Binder design against a bacterial elongation factor EFG domain-containing protein

Target sequence: MKLSVVTPDEYFGTVSGDIASRRGHIVDSELRGVVRVITAEVPLSEMFGYTTVLRSMTQGRATSSMEPAEYRVMPDSLKDAVLADV

Starting binder: SYLWHRKAVRILDVFLRILDKNAGYYPPDLVRFVRNNVRRIRKMAADPSYSEKEILNSGDRFLRDLGKLIKGTEDEDAKELAIFAVGYVYQL

Folding the sequences together gives this model.
């Protein structure tokens, strides 16, 4: 599962540590102004409940997006859920 | 092949177990919809009379129906579960 997180930079350490605890690997991180953009690969089974945990760790200030590592053509009705902006 | 069907059953069983362990994060109606569809596909995958193509098509139908069910939602947990359903179906 490819994970992208946009968070205020002050939460970078907390978000990074949580990703590592899920057996995740940070592929890239970039500071864009006051926010940090983190790209990671995390096992699908470790991602359940992630939105709730991310919200708690970042006081509701972070967003995430997720996509499968392998591609197949995605139904149009699911594109909004999967391609939601970070 | 027979090995493909065994792998498909294993993937769907993993999904069902993890879904049930984490059901509290998600709307109950959505969990029930996902569980019912995954069980149906798993039953097809366990039945040797169904081809790989038929099982994959059933998975694609499930994803389309799921997308329709949650279309326009702002519930981030519902979107999360939908993404996970995509992830497991794409492992087939």
């Amino acid at each position: 599962m490819k994970l992208s997180v946009v968070t205020p930079d002050e939460y970078f350490g907390t978000v990074s540590g949580d990703i590592a605890s899920r057996r995740g690997h940070i592929v890239d991180s970039e500071l864009r102004g006051v926010v940090r953009v983190i790209t990671a690969e995390v096992p699908l089974s470790e991602m359940f409940g992630y939105t709730t945990v991310l919200r708690s760790m970042t006081q509701g200030r972070a967003t995430s997006s997720m996509e499968p590592a392998e591609y197949r053509v995605m139904p149009d009705s699911l594109k909004d859920a999967v391609l939601a902006d970070v | 092949s027979y090995l493909w069907h065994r792998k498909a059953v294993r993937i769907l069983d993993v999904f069902l177990r993890i879904l049930d362990k984490n059901a509290g994060y998600y709307p109950p109606d959505l969990v029930r919809f996902v569980r019912n569809n995954v069980r149906r596909i798993r039953k097809m995958a366990a039945d040797p009379s169904y081809s790989e193509k038929e099982i994959l098509n059933s998975g694609d139908r499930f994803l389309r129906d799921l997308g329709k069910l949650i279309k326009g939602t702002e519930d981030e947990d519902a979107k999360e579960l939908a993404i996970f359903a995509v992830g497991y179906v794409y492992q087939l």

All structures and all effects of sequence changes described here were predicted by computation, not measured.

Variant 1 had isoleucine in place of Val86, in helix 4 of the starting binder, whose position on the target was uncertain. Its predicted affinity decreased. It had no reliable placement either, so contacts could not explain the drop.

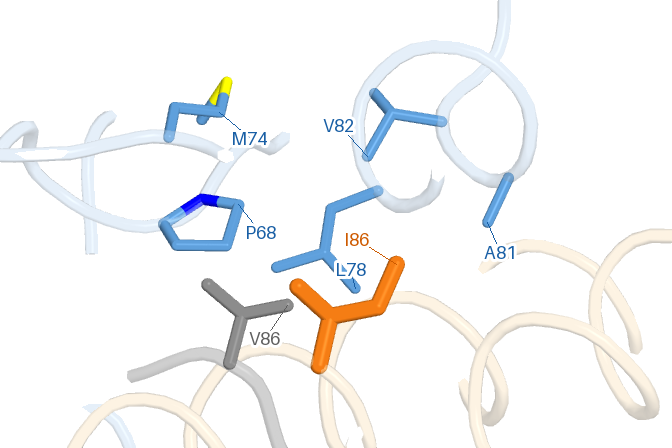
Isoleucine (orange) in place of Val86 (gray), with target residues in blue, including Met74, Leu78 and Val82. Here and below, any dashes link polar atoms that lie close in one sampled model; the discussion ignores those that don't recur across predictions.

Variant 2 had asparagine in place of Glu76, also in helix 4 and without assignable contacts. Predicted affinity stayed about level with the start. Removing the charge left the binding mode unresolved, and Glu76 was kept.

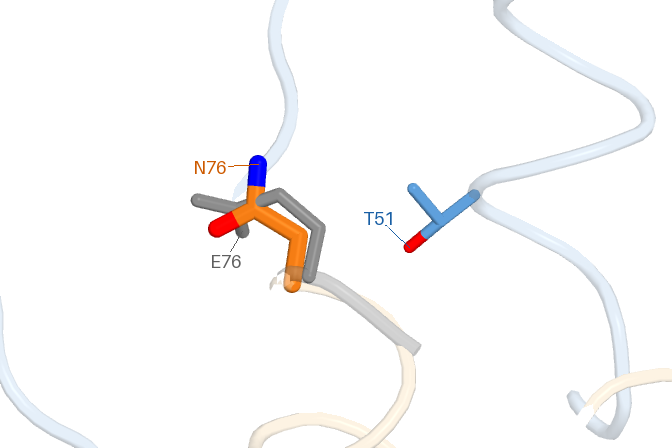
Asparagine in place of Glu76, with target Thr51.

Variant 3 had leucine in place of Ile18, in helix 1 of the still unplaced binder. The prediction improved on the start, and this became the best design so far. The binder now docked convincingly, with Leu18 against target Ser45 and Phe48. Leucine branches farther from the backbone, which probably suited both the helix and the approach to that ring.

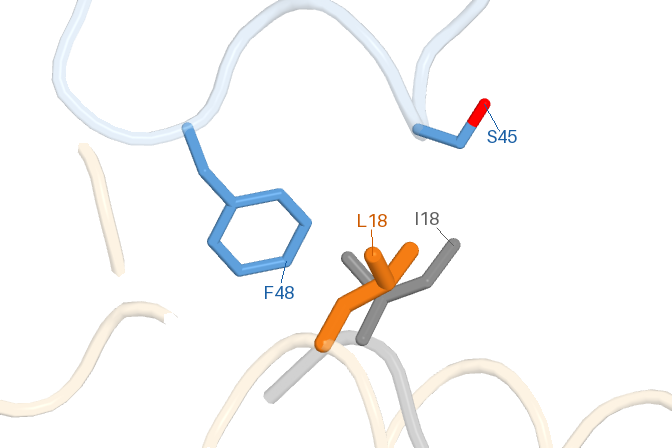
Leucine in place of Ile18, with target Ser45 and Phe48.

Variant 4 had histidine in place of Tyr26, a binder loop residue that lay against target Phe48 and hydrogen-bonded to the Gly49 backbone. The swap left a far weaker predicted binder, with no dependable placement. The shorter, more polar histidine probably could not both cover the ring and reach the backbone.

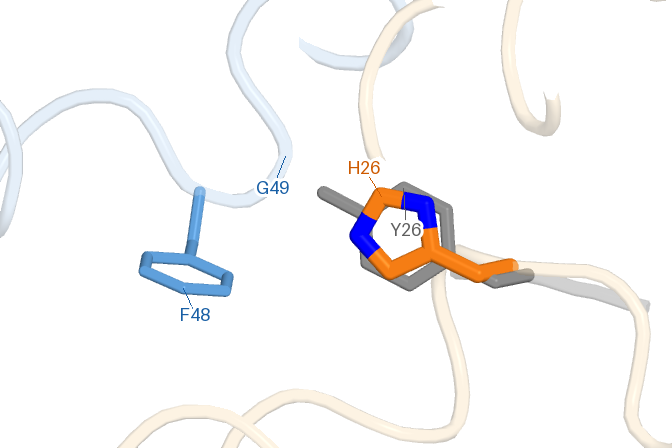
Histidine in place of Tyr26, with target Phe48 and Gly49.

Variant 5 had histidine in place of Phe15 and asparagine in place of Glu80. Phe15 had rested on target Phe48, while Glu80, in helix 4, had hydrogen-bonded to the target backbone from Gly49 to Thr51 and to the Thr51 side chain. Predicted binding was much lower, and the docking became uncertain. Losing either the hydrophobic contact or the polar anchor could have been responsible.

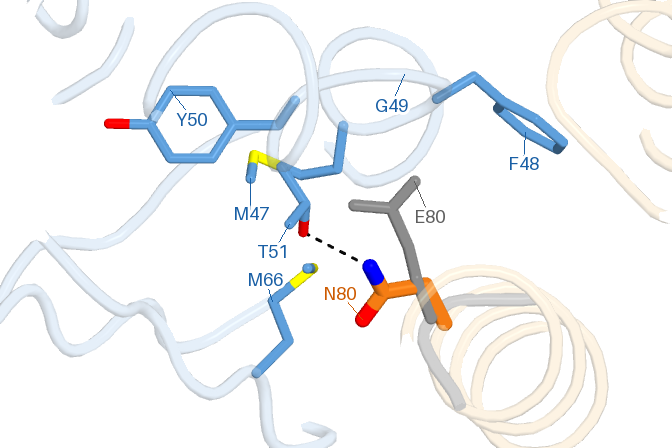
Asparagine in place of Glu80, with target Gly49, Tyr50, Thr51 and Met66.

Variant 6 had tryptophan in place of Asp60, a helix 3 residue with no consistent target contact. In predicted binding it had the advantage over the best design so far, and it was carried forward. The binder shifted, setting Trp60 against target Met74, Pro75 and Leu78 and its Tyr90 against target Pro68, while its residues 63, 64 and 70 gave up contacts. Covering a hydrophobic patch with the large indole probably outweighed those losses.

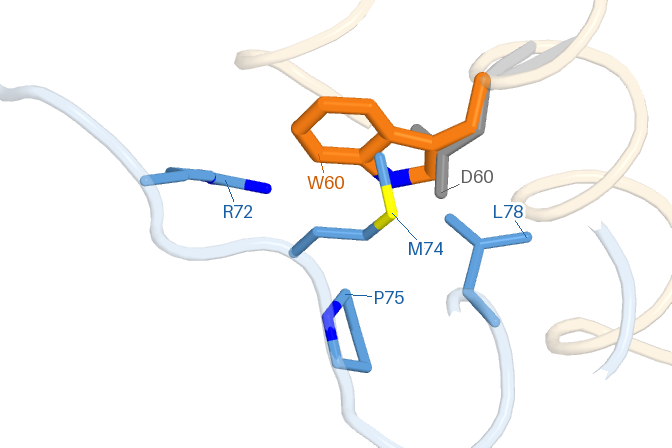
Tryptophan in place of Asp60, the old binder laid onto the new pose, with target Met74, Pro75 and Leu78.

Variant 7 had glutamine in place of Glu80, which had hydrogen-bonded to target Gly49 and Thr51 and touched Met66. Its predicted affinity decreased sharply, and it could not be placed reliably. Glutamine has nearly the same shape, so the site probably needed the charged carboxylate, with both oxygens accepting hydrogen bonds.

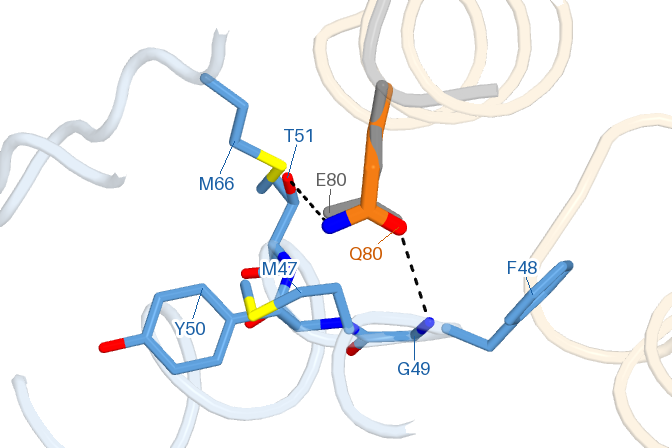
Glutamine in place of Glu80, with target Gly49, Tyr50, Thr51 and Met66.

Variant 8 had proline in place of Leu19 and asparagine in place of Tyr90. Leu19 had only grazed target Phe48, whereas Tyr90 had lain against target Pro68 and Arg72, its backbone hydrogen-bonded to the latter. Predicted affinity fell far below the best design so far, and no clear docking remained. Proline may have disrupted helix 1, or the lost ring may have loosened helix 4.

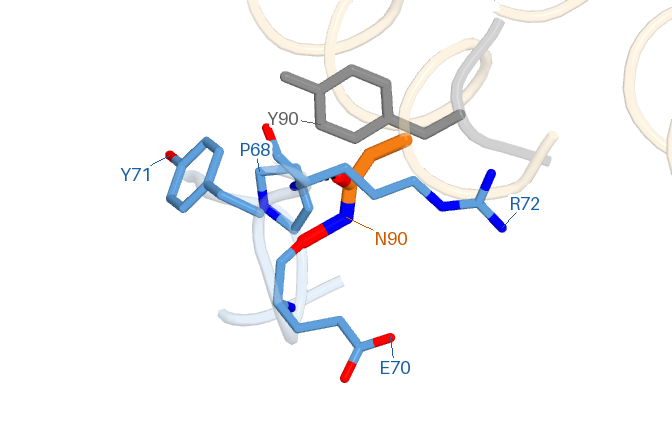
Asparagine in place of Tyr90, with target Pro68, Tyr71 and Arg72.

Variant 9 had tyrosine in place of Leu19 and isoleucine in place of Lys53, residues that had merely brushed target Phe48 and Ser77, respectively. The prediction showed a steep decline, with no trustworthy placement. Such faint contacts did not explain it, though either swap might have disturbed the binder's own fold.

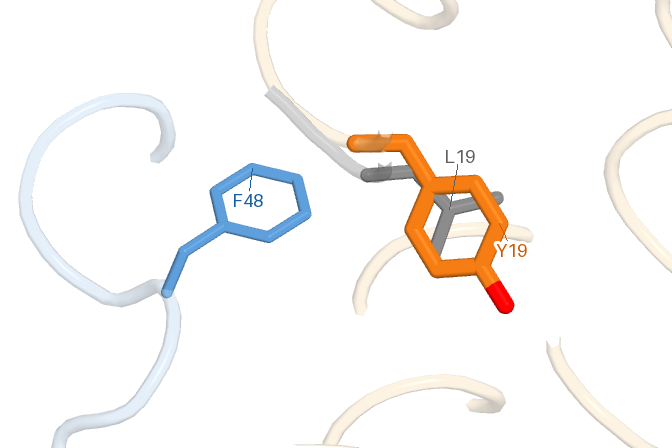
Tyrosine in place of Leu19, with target Phe48.

Variant 10 had glycine in place of Glu76 and serine in place of Phe84, both in helix 4. Glu76 had grazed target Thr51, and Phe84 had pressed against target Leu44, Met47, Phe48 and Met66. The pair left a stronger predicted binder, and both were kept. Ser84 only skimmed that patch and Gly76 still grazed Thr51, but the binder's Asp77 gained contacts with target Thr51 and Thr52, and its Trp60 with target Val73. Shedding bulk may have let the binder settle more comfortably.

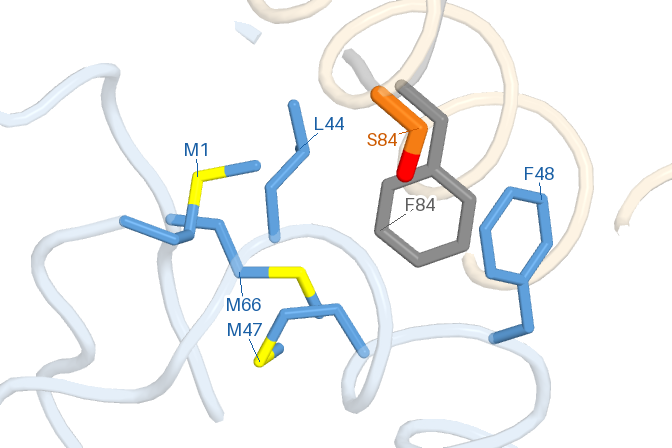
Serine in place of Phe84, with target Leu44, Met47, Phe48 and Met66.

Variant 11 restored glutamate in place of Gly76, which had lightly touched target Thr51. Predicted binding was steady, and glycine stayed. Glu76 brushed target Thr51 and Ser64, and the binder's Asp77 lost its hydrogen bond to the Thr52 backbone at no evident cost. The preceding gain therefore seemed to belong to Ser84.

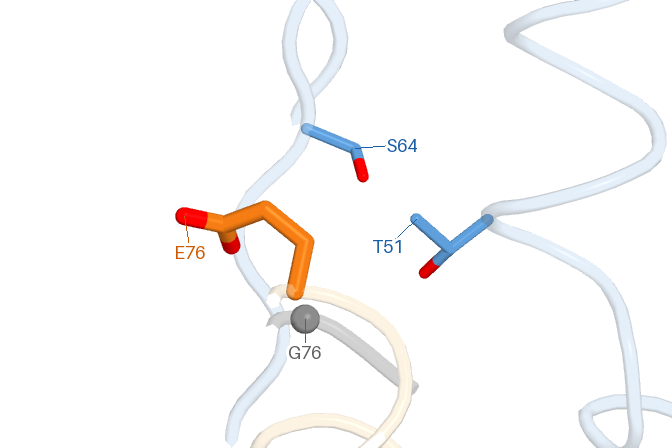
Glutamate in place of Gly76, with target Thr51 and Ser64.

Variant 12 had valine in place of Arg64, which had leaned on target Val82 from helix 3. In predicted binding it roughly tied with the best design so far, and arginine was retained. Valine made the same contact, suggesting that a little nonpolar surface sufficed and the charge added little.

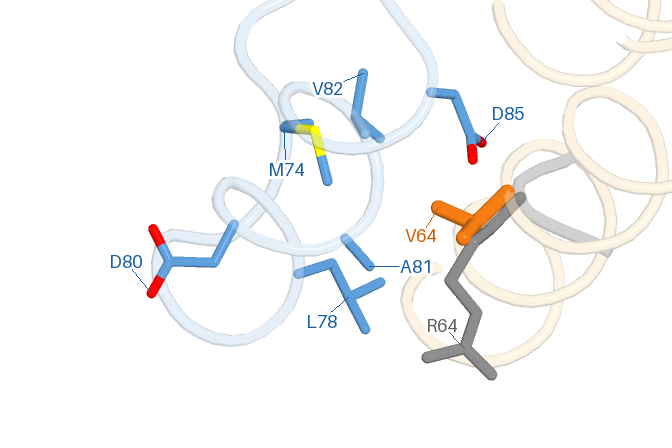
Valine in place of Arg64, with target Leu78, Ala81 and Val82.

Variant 13 had histidine in place of Tyr90, the binder's contact with target Pro68 and Arg72. Its predicted affinity decreased. The binder shifted, with His90 touching target Val73 and hydrogen-bonding to its backbone. Helix 3 gained contacts with target Pro75 and Leu78, but the binder's Glu80 no longer rested on target Tyr50. The smaller ring probably held the original arrangement less well.

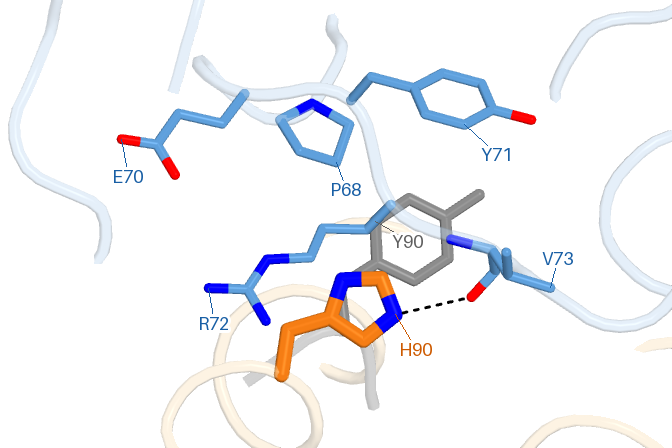
Histidine in place of Tyr90, with target Pro68, Arg72 and Val73.

Variant 14 had valine in place of Leu63 and phenylalanine in place of the terminal Leu92, which had grazed target Val82 and Arg72, respectively. Predicted affinity fell steeply. Val63 made only faint contacts and Phe92 no lasting ones. The binder's Ile83 reached target Pro68, while its Tyr90 traded Pro68 and the Arg72 hydrogen bond for Val73. Dislodging Tyr90 may have been the cost, though neither swap could be singled out.

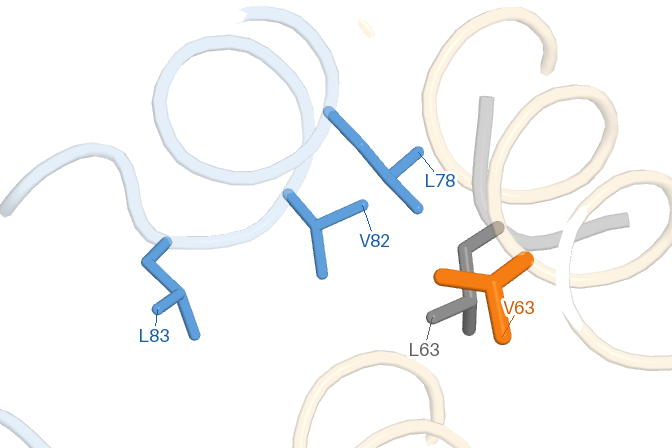
Valine in place of Leu63, with target Leu78, Val82 and Leu83.

Variant 15 had phenylalanine in place of Tyr26 and tyrosine in place of Ile83. Tyr26 had engaged target Phe48 and Gly49, and Ile83 had sat against target Met1 and Met66. The prediction declined severely, leaving no credible docking. Phenylalanine lacks the hydroxyl that presumably bonded to Gly49, and Tyr83 may have been too large; either could have sufficed.

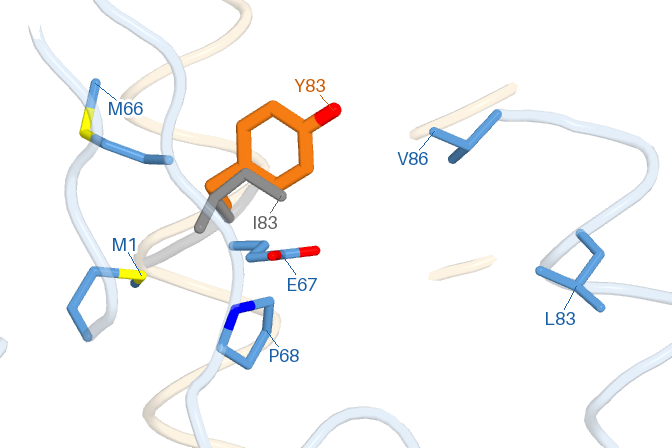
Tyrosine in place of Ile83, with target Met1, Met66 and Pro68.

Variant 16 had leucine in place of Ser84 and alanine in place of Tyr88, one helical turn apart. Ser84 had skimmed the target's Leu44, Met47 and Phe48 patch, and Tyr88 had covered target Leu44 and Phe48. The swaps left a stronger predicted binder and were carried forward. Leu84 filled the patch, while Ala88 only brushed Leu44. The binder's Ile70 and Ala82 reached target Val86, although the contacts gained in variant 10 were lost. The patch may have preferred one medium hydrophobic side chain to the original two rings, but the swaps' contributions were not separated.

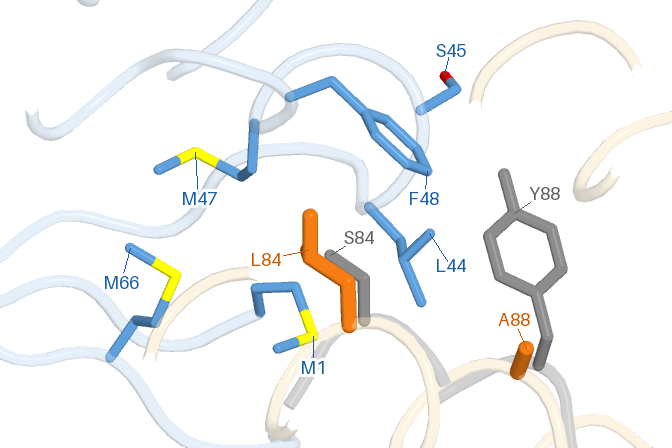
Leucine in place of Ser84 and alanine in place of Tyr88, with target Leu44, Met47 and Phe48.

Variant 17 had methionine in place of Tyr26, which still contacted target Phe48 and the Gly49 backbone. Predicted binding was far lower, and the placement became uncertain. Like histidine and phenylalanine, methionine could not supply a hydroxyl at the tip of a ring, which suggested that hydrophobicity alone was not enough.

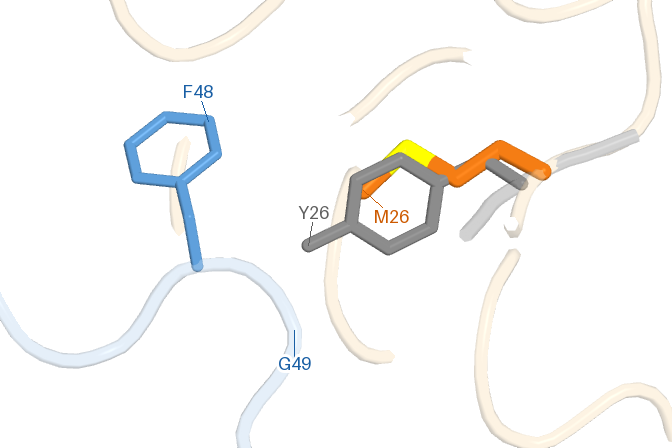
Methionine in place of Tyr26, with target Phe48 and Gly49.

The best design overall was variant 16, which differed from the start by Leu18, Trp60, Gly76, Leu84 and Ala88. It had a confidently modelled interface and far better predicted binding.

Final binder: SYLWHRKAVRILDVFLRLLDKNAGYYPPDLVRFVRNNVRRIRKMAADPSYSEKEILNSGWRFLRDLGKLIKGTEDGDAKELAILAVGAVYQL

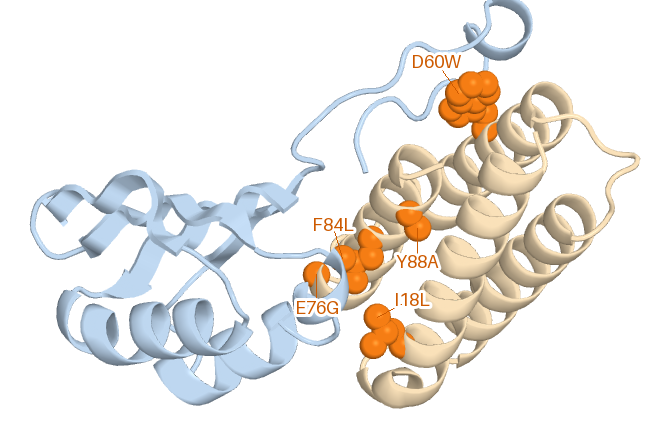
The final complex, with the target pale blue, the binder pale orange and side chains that differ from the start as orange spheres.

The predictions favored surrounding target Phe48 with hydrophobic side chains from the binder's Phe15, Leu18, Tyr26 and Leu84, the last paired with a small residue at 88. Beside that cluster, they favored Tyr26 and Glu80 as hydrogen-bonding partners for the target backbone from Gly49 to Thr51. The binder's Asp77 added a salt bridge to target Arg55, though it was never varied. Elsewhere they favored large aromatics, Trp60 on target Met74, Pro75 and Leu78 and Tyr90 on target Pro68, Tyr71 and Arg72, with the binder's Ile83 against target Met66 and Val86. Binder positions 64 and 76 tolerated the swaps tried. The changes to avoid, by these predictions, were replacing Tyr26, neutralizing Glu80, shrinking Tyr90 and keeping aromatic rings at both 84 and 88.